Researcher: The target is a DUF3047 domain-containing protein from an unclassified Candidatus Tectomicrobia organism, possibly just one domain of it. The binder is a nanobody, numbered sequentially along its chain.

Target: MKVVSENGEAVLRLRSDKAAVSVYREIKLNLAHHPVLTWKWKVTKLPKDGDARVMNLDDQAAGLYVIFPRFPSFVNSQLIGYIWDSNVPEGTVIQSKKNPLVHYVVVRSGGGSMSKWITEERNVLEDYRRVFGQDPPDVGGISVMIDTDDTRAEAESYFARIEFSRTGQANLQPPPNRFVKFQQPELVLPK

Starting nanobody: QVQLVESGGGLVQVGGSLRLSCVVSGSISIMLFMGWYRQAPGKRREMVADILINGKTDYAGSVKGRFTISRDNAKKTSYLQMNNVKPEDTGVYYCRLINPRDYWGQGTQVTVSS

Structure prediction before any mutation:
Amino acid sequence: MKVVSENGEAVLRLRSDKAAVSVYREIKLNLAHHPVLTWKWKVTKLPKDGDARVMNLDDQAAGLYVIFPRFPSFVNSQLIGYIWDSNVPEGTVIQSKKNPLVHYVVVRSGGGSMSKWITEERNVLEDYRRVFGQDPPDVGGISVMIDTDDTRAEAESYFARIEFSRTGQANLQPPPNRFVKFQQPELVLPK
Amino acid sequence: QVQLVESGGGLVQVGGSLRLSCVVSGSISIMLFMGWYRQAPGKRREMVADILINGKTDYAGSVKGRFTISRDNAKKTSYLQMNNVKPEDTGVYYCRLINPRDYWGQGTQVTVSS
Repeated sequence: MKVVSENGEAVLRLRSDKAAVSVYREIKLNLAHHPVLTWKWKVTKLPKDGDARVMNLDDQAAGLYVIFPRFPSFVNSQLIGYIWDSNVPEGTVIQSKKNPLVHYVVVRSGGGSMSKWITEERNVLEDYRRVFGQDPPDVGGISVMIDTDDTRAEAESYFARIEFSRTGQANLQPPPNRFVKFQQPELVLPK
Repeated sequence: QVQLVESGGGLVQVGGSLRLSCVVSGSISIMLFMGWYRQAPGKRREMVADILINGKTDYAGSVKGRFTISRDNAKKTSYLQMNNVKPEDTGVYYCRLINPRDYWGQGTQVTVSS
């Protein structure tokens, strides 16, 4: 994976061949104040048979994970994965069979919008409430991932402008907009 | 392709010490959560120790004060230092990783003899 320049903008390029590659940023973010996550992504190669519904096909060209770590971490942690899946219909919300801590939200599916930058916007507070039926704790981290380890395929995707912001509703003196820039792996990840 | 390989198991006397290692191999760059589990013959696999990417730790009550989990992110390695071991610590010890994918190692045997 690599930070590259595209049209004067720094973007993160992810490539995978029969592997799983991810980048992580530790944050502490109150979703009551900054509930809106925006990002843009581009998928240039899908893992053809990827399907988040199926244990041995659970691969994605692109996934953006919002992470809520809690001890015991393998039981109580929660992850919301915003994914571009190869085959699962957009709008599907499912718990991963491969890792039960992960709940997927299928934001994009298939090849219809490939090779184009797509801007996404999600209200993570609302998504968390819908998925878990309760108010969220603070976000503890974000991660982007490309995964071809199950289907043994190749995939390629790009991410840029991963940012949390507030809605501004009901604030008398709103705090400044908060942005989380996702930078090269050297920020969070040893090689 | 991603593999977790435990090492450092073996025979240890009661009250002794042993250090287990778990090396993550393959094309993986992040270890969000790492943990150690154990299974004695005829028993369920149980959590022993837990460590987050930021270094925060948690332990099963039966090992608190005796065992220490640590991680070296540069070496893609988790360690379990086992001190003052007891007969009930006997079992197969498994490394676990989430990145977000969930991975298990093949296990390493620890036998505590009197």

What is the site like?

Modeller: It spans strands bearing Ser22, Tyr24 and Ile67, a loop with Phe71, Ser73 and Phe74, and an acidic cluster of Asp59, Asp147, Asp149 and Asp150. All structures and binding outcomes here come from computation, not experiment.

Researcher: The first step puts leucine in place of the binder's Lys56 and glutamate in place of Arg101. Lys56 rests on the target's Phe71, while Arg101 forms salt bridges with its Asp59, Asp147 and Asp150.

Modeller: This is predicted to bind far more weakly, so the starting nanobody remains the working design. No reliable pose emerges. Glutamate facing aspartates probably turns attraction into repulsion, though the leucine may contribute.

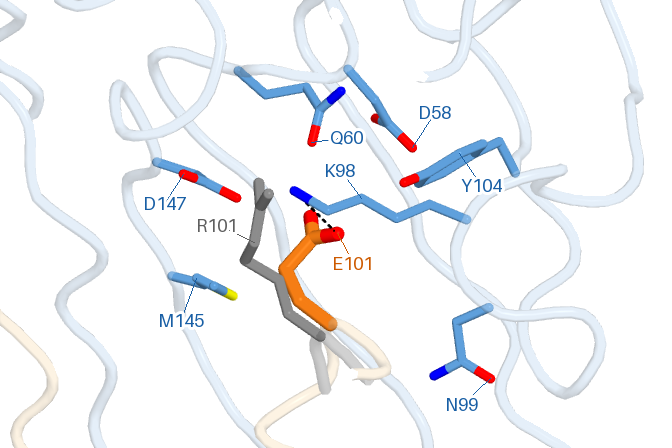
Glutamate in place of Arg101, with the old side chain gray, the new one orange and target residues, including Asp58, Lys98 and Asp147, blue. Each close-up shows one of several predicted models, with close polar atoms joined by dashes; some don't hold up in repeat predictions, and the text doesn't count them.

Researcher: What about serine in place of the binder's Asn54 and leucine in place of Asp102? Asn54, in CDR2, hydrogen-bonds to the target's Glu26, and Asp102, in CDR3, touches the target's Asn99.

Modeller: The pair is expected to make a stronger binder, and both enter the working design. Ser54 only grazes Glu26, while Leu102 keeps the Asn99 contact and adds the target's Phe74. Covering that ring may be the benefit, but the replacements aren't separated.

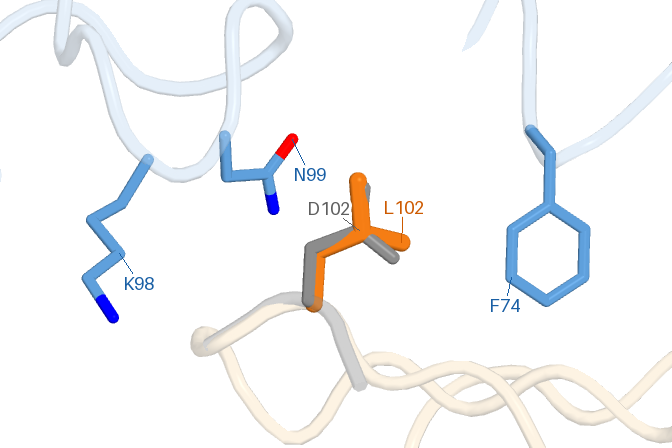
Leucine in place of Asp102, with target Phe74, Lys98 and Asn99.

Researcher: And glycine in place of the binder's Asp58, which lies against the target's Phe71?

Modeller: It is predicted to bind more tightly, so the glycine is carried forward. Gly58 hardly reaches Phe71, suggesting that the gain comes from removing a carboxylate that is costly to bury beside a nonpolar ring.

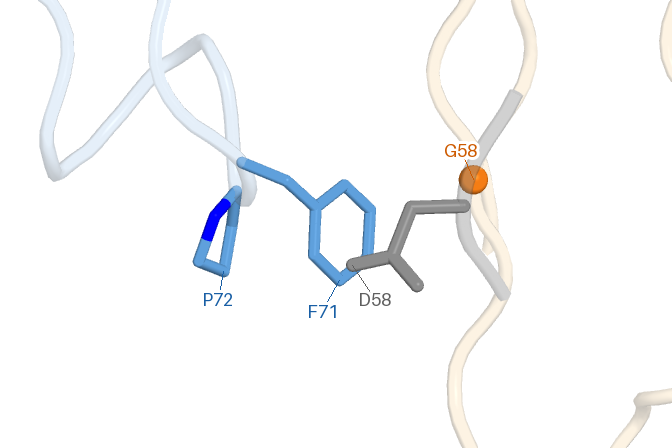
Glycine in place of Asp58, with target Phe71 and Pro72.

Researcher: Next is alanine in place of the binder's Thr57, a CDR2 residue with no steady target contact.

Modeller: Predicted binding is about the same, and the working design keeps threonine. Alanine makes no lasting contact either. The binder's Met47 picks up the target's Pro72, to no apparent benefit.

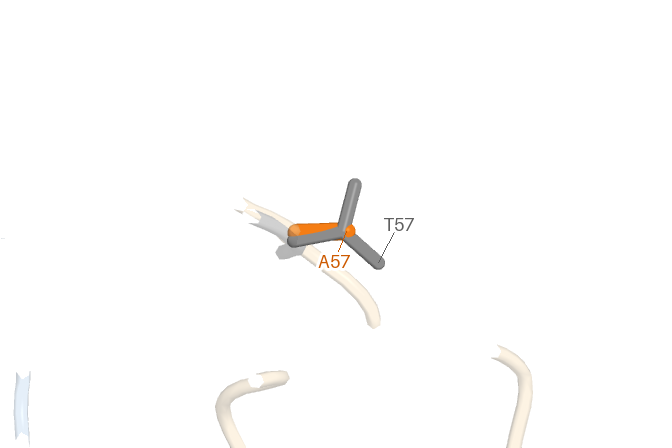
Alanine in place of Thr57, with no target residue near enough to draw.

Researcher: Suppose phenylalanine goes in place of both Leu32 and Leu102 in the binder. Leu32, in CDR1, sits against the target's Tyr24 and Ile67, and Leu102 against its Phe74 and Asn99.

Modeller: A much weaker binder is expected, so both leucines stay. Phe32 additionally reaches the target's Leu79 and Ser143, while Phe102 leaves Phe74. The binder's Asn99 also loses its backbone hydrogen bond to target Ser22. Either ring may be too bulky to let CDR3 settle.

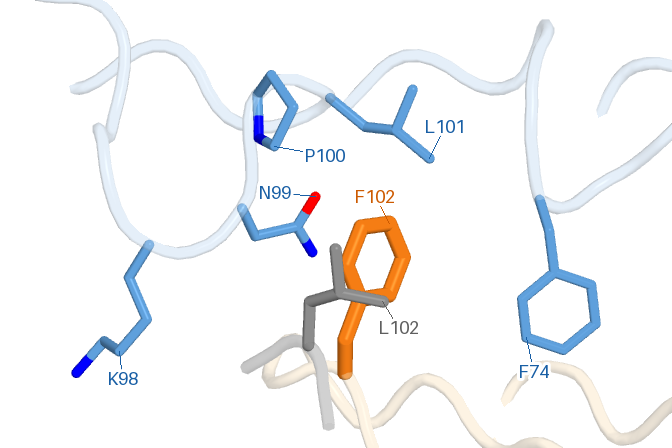
Phenylalanine in place of Leu102, with target Phe74, Asn99, Pro100 and Leu101.

Researcher: How about leucine in place of the binder's Phe33 and glycine in place of its Asn99? Phe33 nestles among the target's Pro69, Ser73, Phe74 and Ser77, and Asn99 makes that bond to Ser22.

Modeller: This version is predicted to bind much more weakly and is set aside. Leu33 retains only Ser73, and Gly99 bonds to the target's Asn99 instead of Ser22. The binder's Arg101 also loses its bridge to Asp150. Poorer filling at 33 or a looser CDR3 could be responsible.

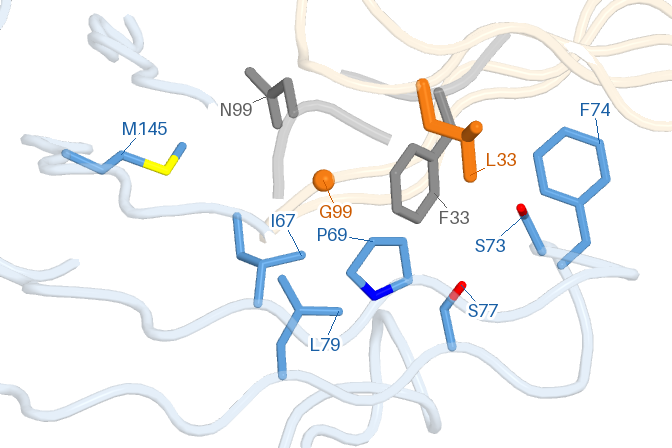
Leucine in place of Phe33 and glycine in place of Asn99, with target Pro69, Ser73, Phe74 and Ser77.

Researcher: What does aspartate do in place of the binder's Tyr59, which just brushes the target's Phe71?

Modeller: Expected binding barely changes, so tyrosine stays. Asp59 has no steady target contact, and the position is probably too peripheral for its charge to matter.

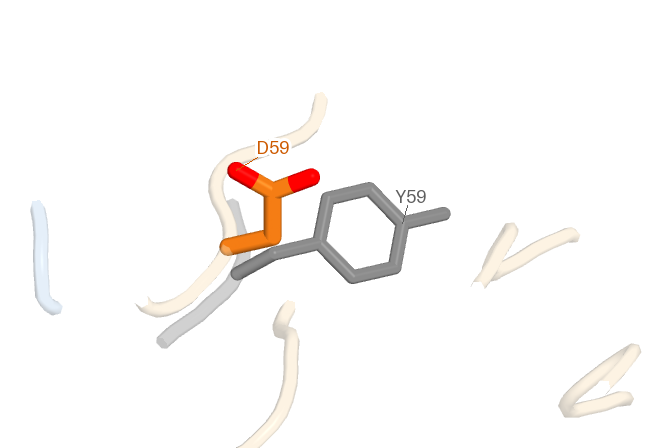
Aspartate in place of Tyr59, with no target residue within drawing range.

Researcher: Then comes threonine in place of the binder's Ile98, in CDR3, which presses on the target's Phe74.

Modeller: That is expected to be a far weaker binder, and it is dropped. Thr98 only skims Phe74, and the binder's Leu102 loses the ring too. A smaller, polar side chain seems unable to hold this hydrophobic cluster together.

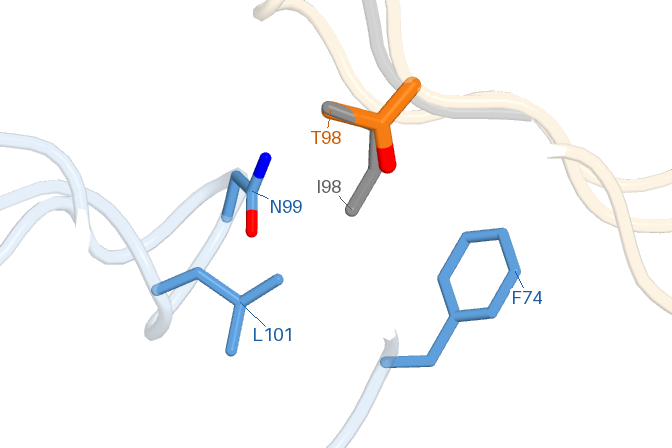
Threonine in place of Ile98, with target Phe74, Asn99 and Leu101.

Researcher: And valine in place of that same Ile98 against Phe74?

Modeller: It is predicted to bind more weakly, though less drastically than with threonine, so isoleucine stays. Valine still contacts Phe74. Being nonpolar probably helps, but with one carbon fewer than isoleucine it likely fills the space less well.

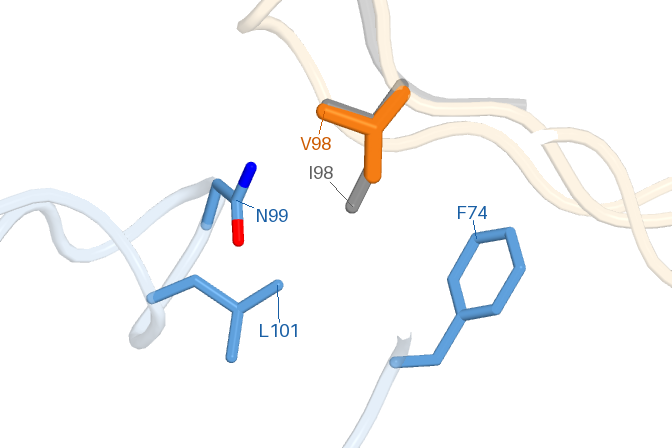
Valine in place of Ile98, with target Phe74, Asn99 and Leu101.

Researcher: What follows from proline in place of the binder's Asp50? This CDR2 aspartate touches the target's Phe71 and Phe74 and hydrogen-bonds to both the side chain and backbone of Ser73.

Modeller: The prediction is for much weaker binding, and Asp50 is retained. Proline touches only Phe74, and the binder's Phe33 slips off Ser73 and Phe74. Losing the hydrogen bonds probably unseats this target loop, and proline may also distort the binder's strand.

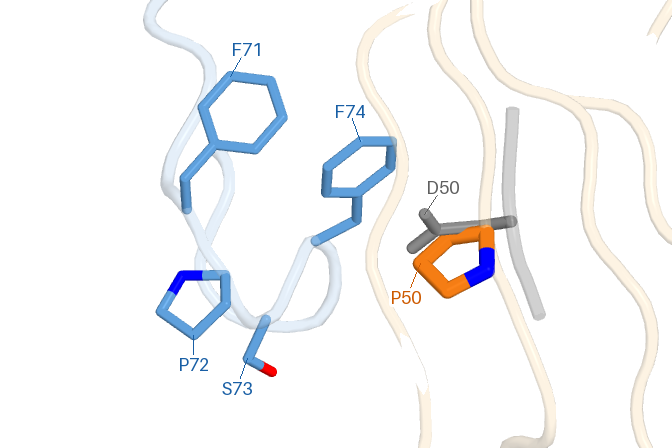
Proline in place of Asp50, with target Phe71, Pro72, Ser73 and Phe74.

Researcher: Now take phenylalanine in place of the binder's Ile30 and isoleucine in place of Leu102. Ile30, in CDR1, lies along the target's Ser22, Val23 and Tyr24, while Leu102 meets its Phe74 and Asn99.

Modeller: Together they are expected to give a much weaker binder, so neither is kept. Phe30 touches the same residues, but Ile102 loses Phe74, as phenylalanine did there. Leucine's shape may matter at 102, although crowding at 30 is also possible.

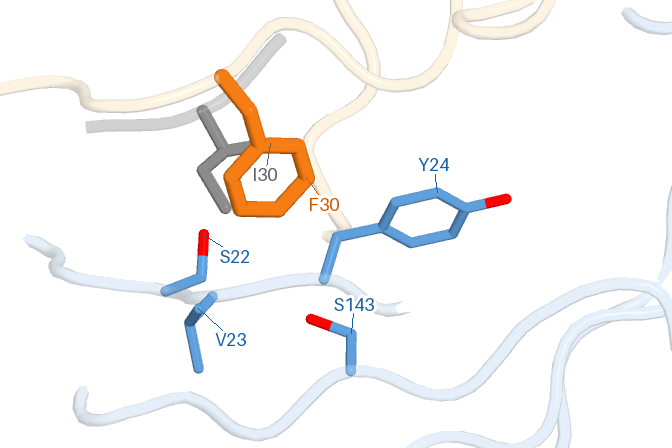
Phenylalanine in place of Ile30, with target Ser22, Val23 and Tyr24.

Researcher: What about arginine in place of the binder's Ser27 and asparagine in place of Phe33? Ser27 touches the target's Ala19 and shares a backbone hydrogen bond with Ala20. Phe33 sits against the target's loop from Pro69 to Ser77.

Modeller: This is predicted to bind far more weakly, leaving the working design as it is. Arg27 scarcely meets Ala20, and Asn33 keeps only Phe74. The binder's Tyr37 loses Phe74, and Asp50 loses its bond to the Ser73 backbone. The missing ring plausibly supported these neighbours, though arginine may share the blame.

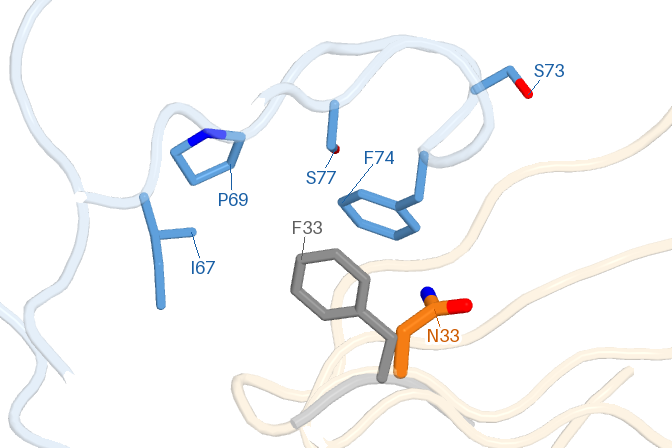
Asparagine in place of Phe33, with target Pro69, Ser73, Phe74 and Ser77.

Researcher: Consider serine in place of the binder's Ile30, which lies along target Ser22 to Tyr24, with leucine in place of Ile98, which contacts target Phe74.

Modeller: The design is predicted to bind more tightly, and both join the working design. Ser30 hydrogen-bonds to the Ser22 backbone, Leu98 reaches the target's Leu79 as well as Phe74, and the binder's Ser54 bonds to Glu26. A polar match to the strand and fuller hydrophobic packing could each contribute.

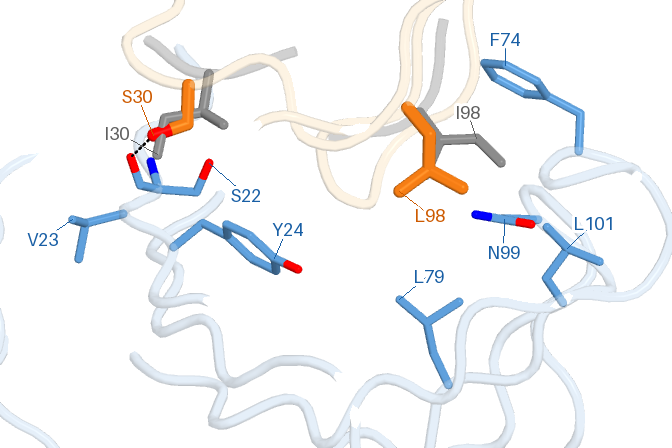
Serine in place of Ile30 and leucine in place of Ile98, with target Ser22, Tyr24, Phe74 and Leu79.

Researcher: And phenylalanine in place of the binder's Tyr59, at the fringe of the target's Phe71?

Modeller: There is no real change in predicted binding, so it isn't adopted. Phe59 brushes Phe71 just as lightly, suggesting that the hydroxyl does little.

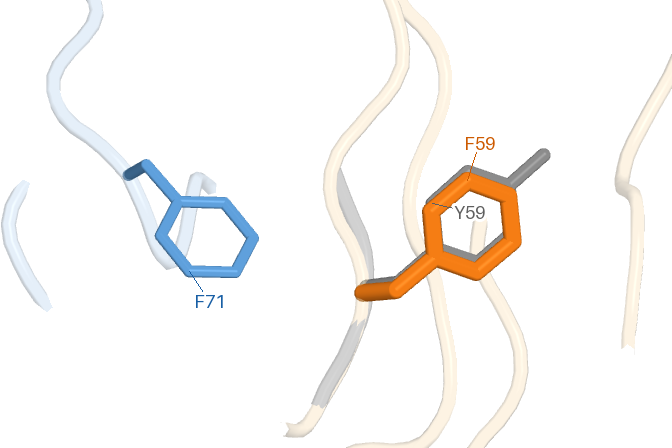
Phenylalanine in place of Tyr59, with target Phe71.

Researcher: What if arginine goes in place of both Ser29 and Ser30 in the binder? Each hydrogen-bonds to the backbone of the target's Ser22.

Modeller: A weaker binder is expected, and the serines remain. Both bonds disappear, and the arginines make only glancing contacts. Short hydroxyl side chains probably fit against this backbone better than long, charged ones.

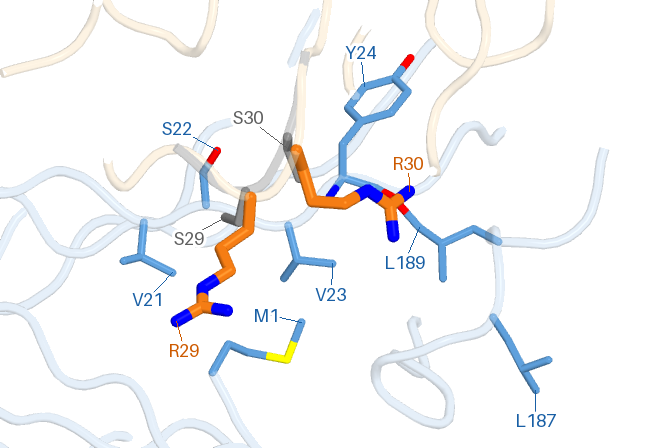
Arginine in place of Ser29 and Ser30, with target Ser22, Val23, Tyr24 and Leu189.

Researcher: How does lysine fare in place of the binder's Leu32, against the target's Tyr24 and Ile67?

Modeller: It is predicted to bind much more weakly and is discarded. No dependable pose is found, so the reason is an inference: lysine would bury a charge on a hydrophobic patch.

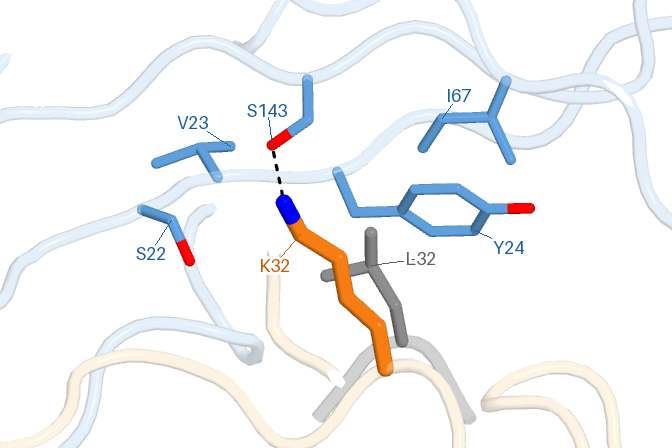
Lysine in place of Leu32, with target Tyr24, Ile67 and Ser143.

Researcher: Which design comes out best overall?

Modeller: The one carrying Ser30, Ser54, Gly58, Leu98 and Leu102. It is expected to be a far stronger binder than the starting nanobody, and its interface is modelled with confidence.

Final nanobody: QVQLVESGGGLVQVGGSLRLSCVVSGSISSMLFMGWYRQAPGKRREMVADILISGKTGYAGSVKGRFTISRDNAKKTSYLQMNNVKPEDTGVYYCRLLNPRLYWGQGTQVTVSS

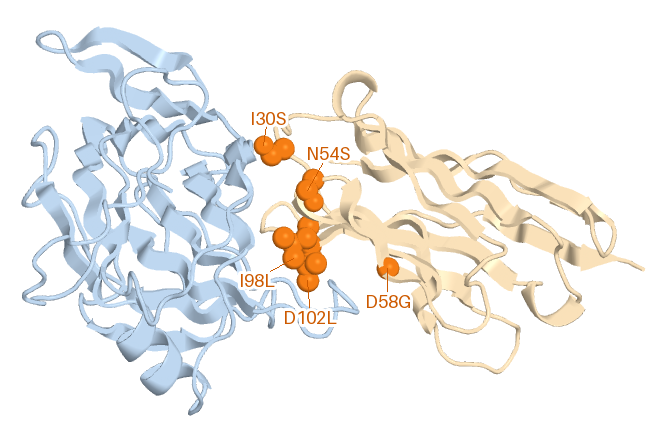
The final complex, with the target pale blue, the binder pale orange and side chains that differ from the start as orange spheres.

Researcher: So what does this target want from a binder?

Modeller: The predictions favor hydrophobic cover for the target's Phe74, supplied by the binder's Phe33, Tyr37, Leu98 and Leu102, with leucine at 32 against Tyr24 and Ile67. They favor specific polar partners too: Asp50 for the target's Ser73, Arg101 for its acidic cluster, and serines at 29 and 30 for its Ser22 backbone. Glycine suits binder position 58 better than aspartate, while 57 and 59 appear tolerant.

They argue against lysine at 32, proline at 50 and smaller side chains at 98. With less certainty, because those replacements came in pairs, they also disfavor an acid at 101, losing the ring at 33, bulky residues at 29 and 30, and side chains at 102 that miss Phe74.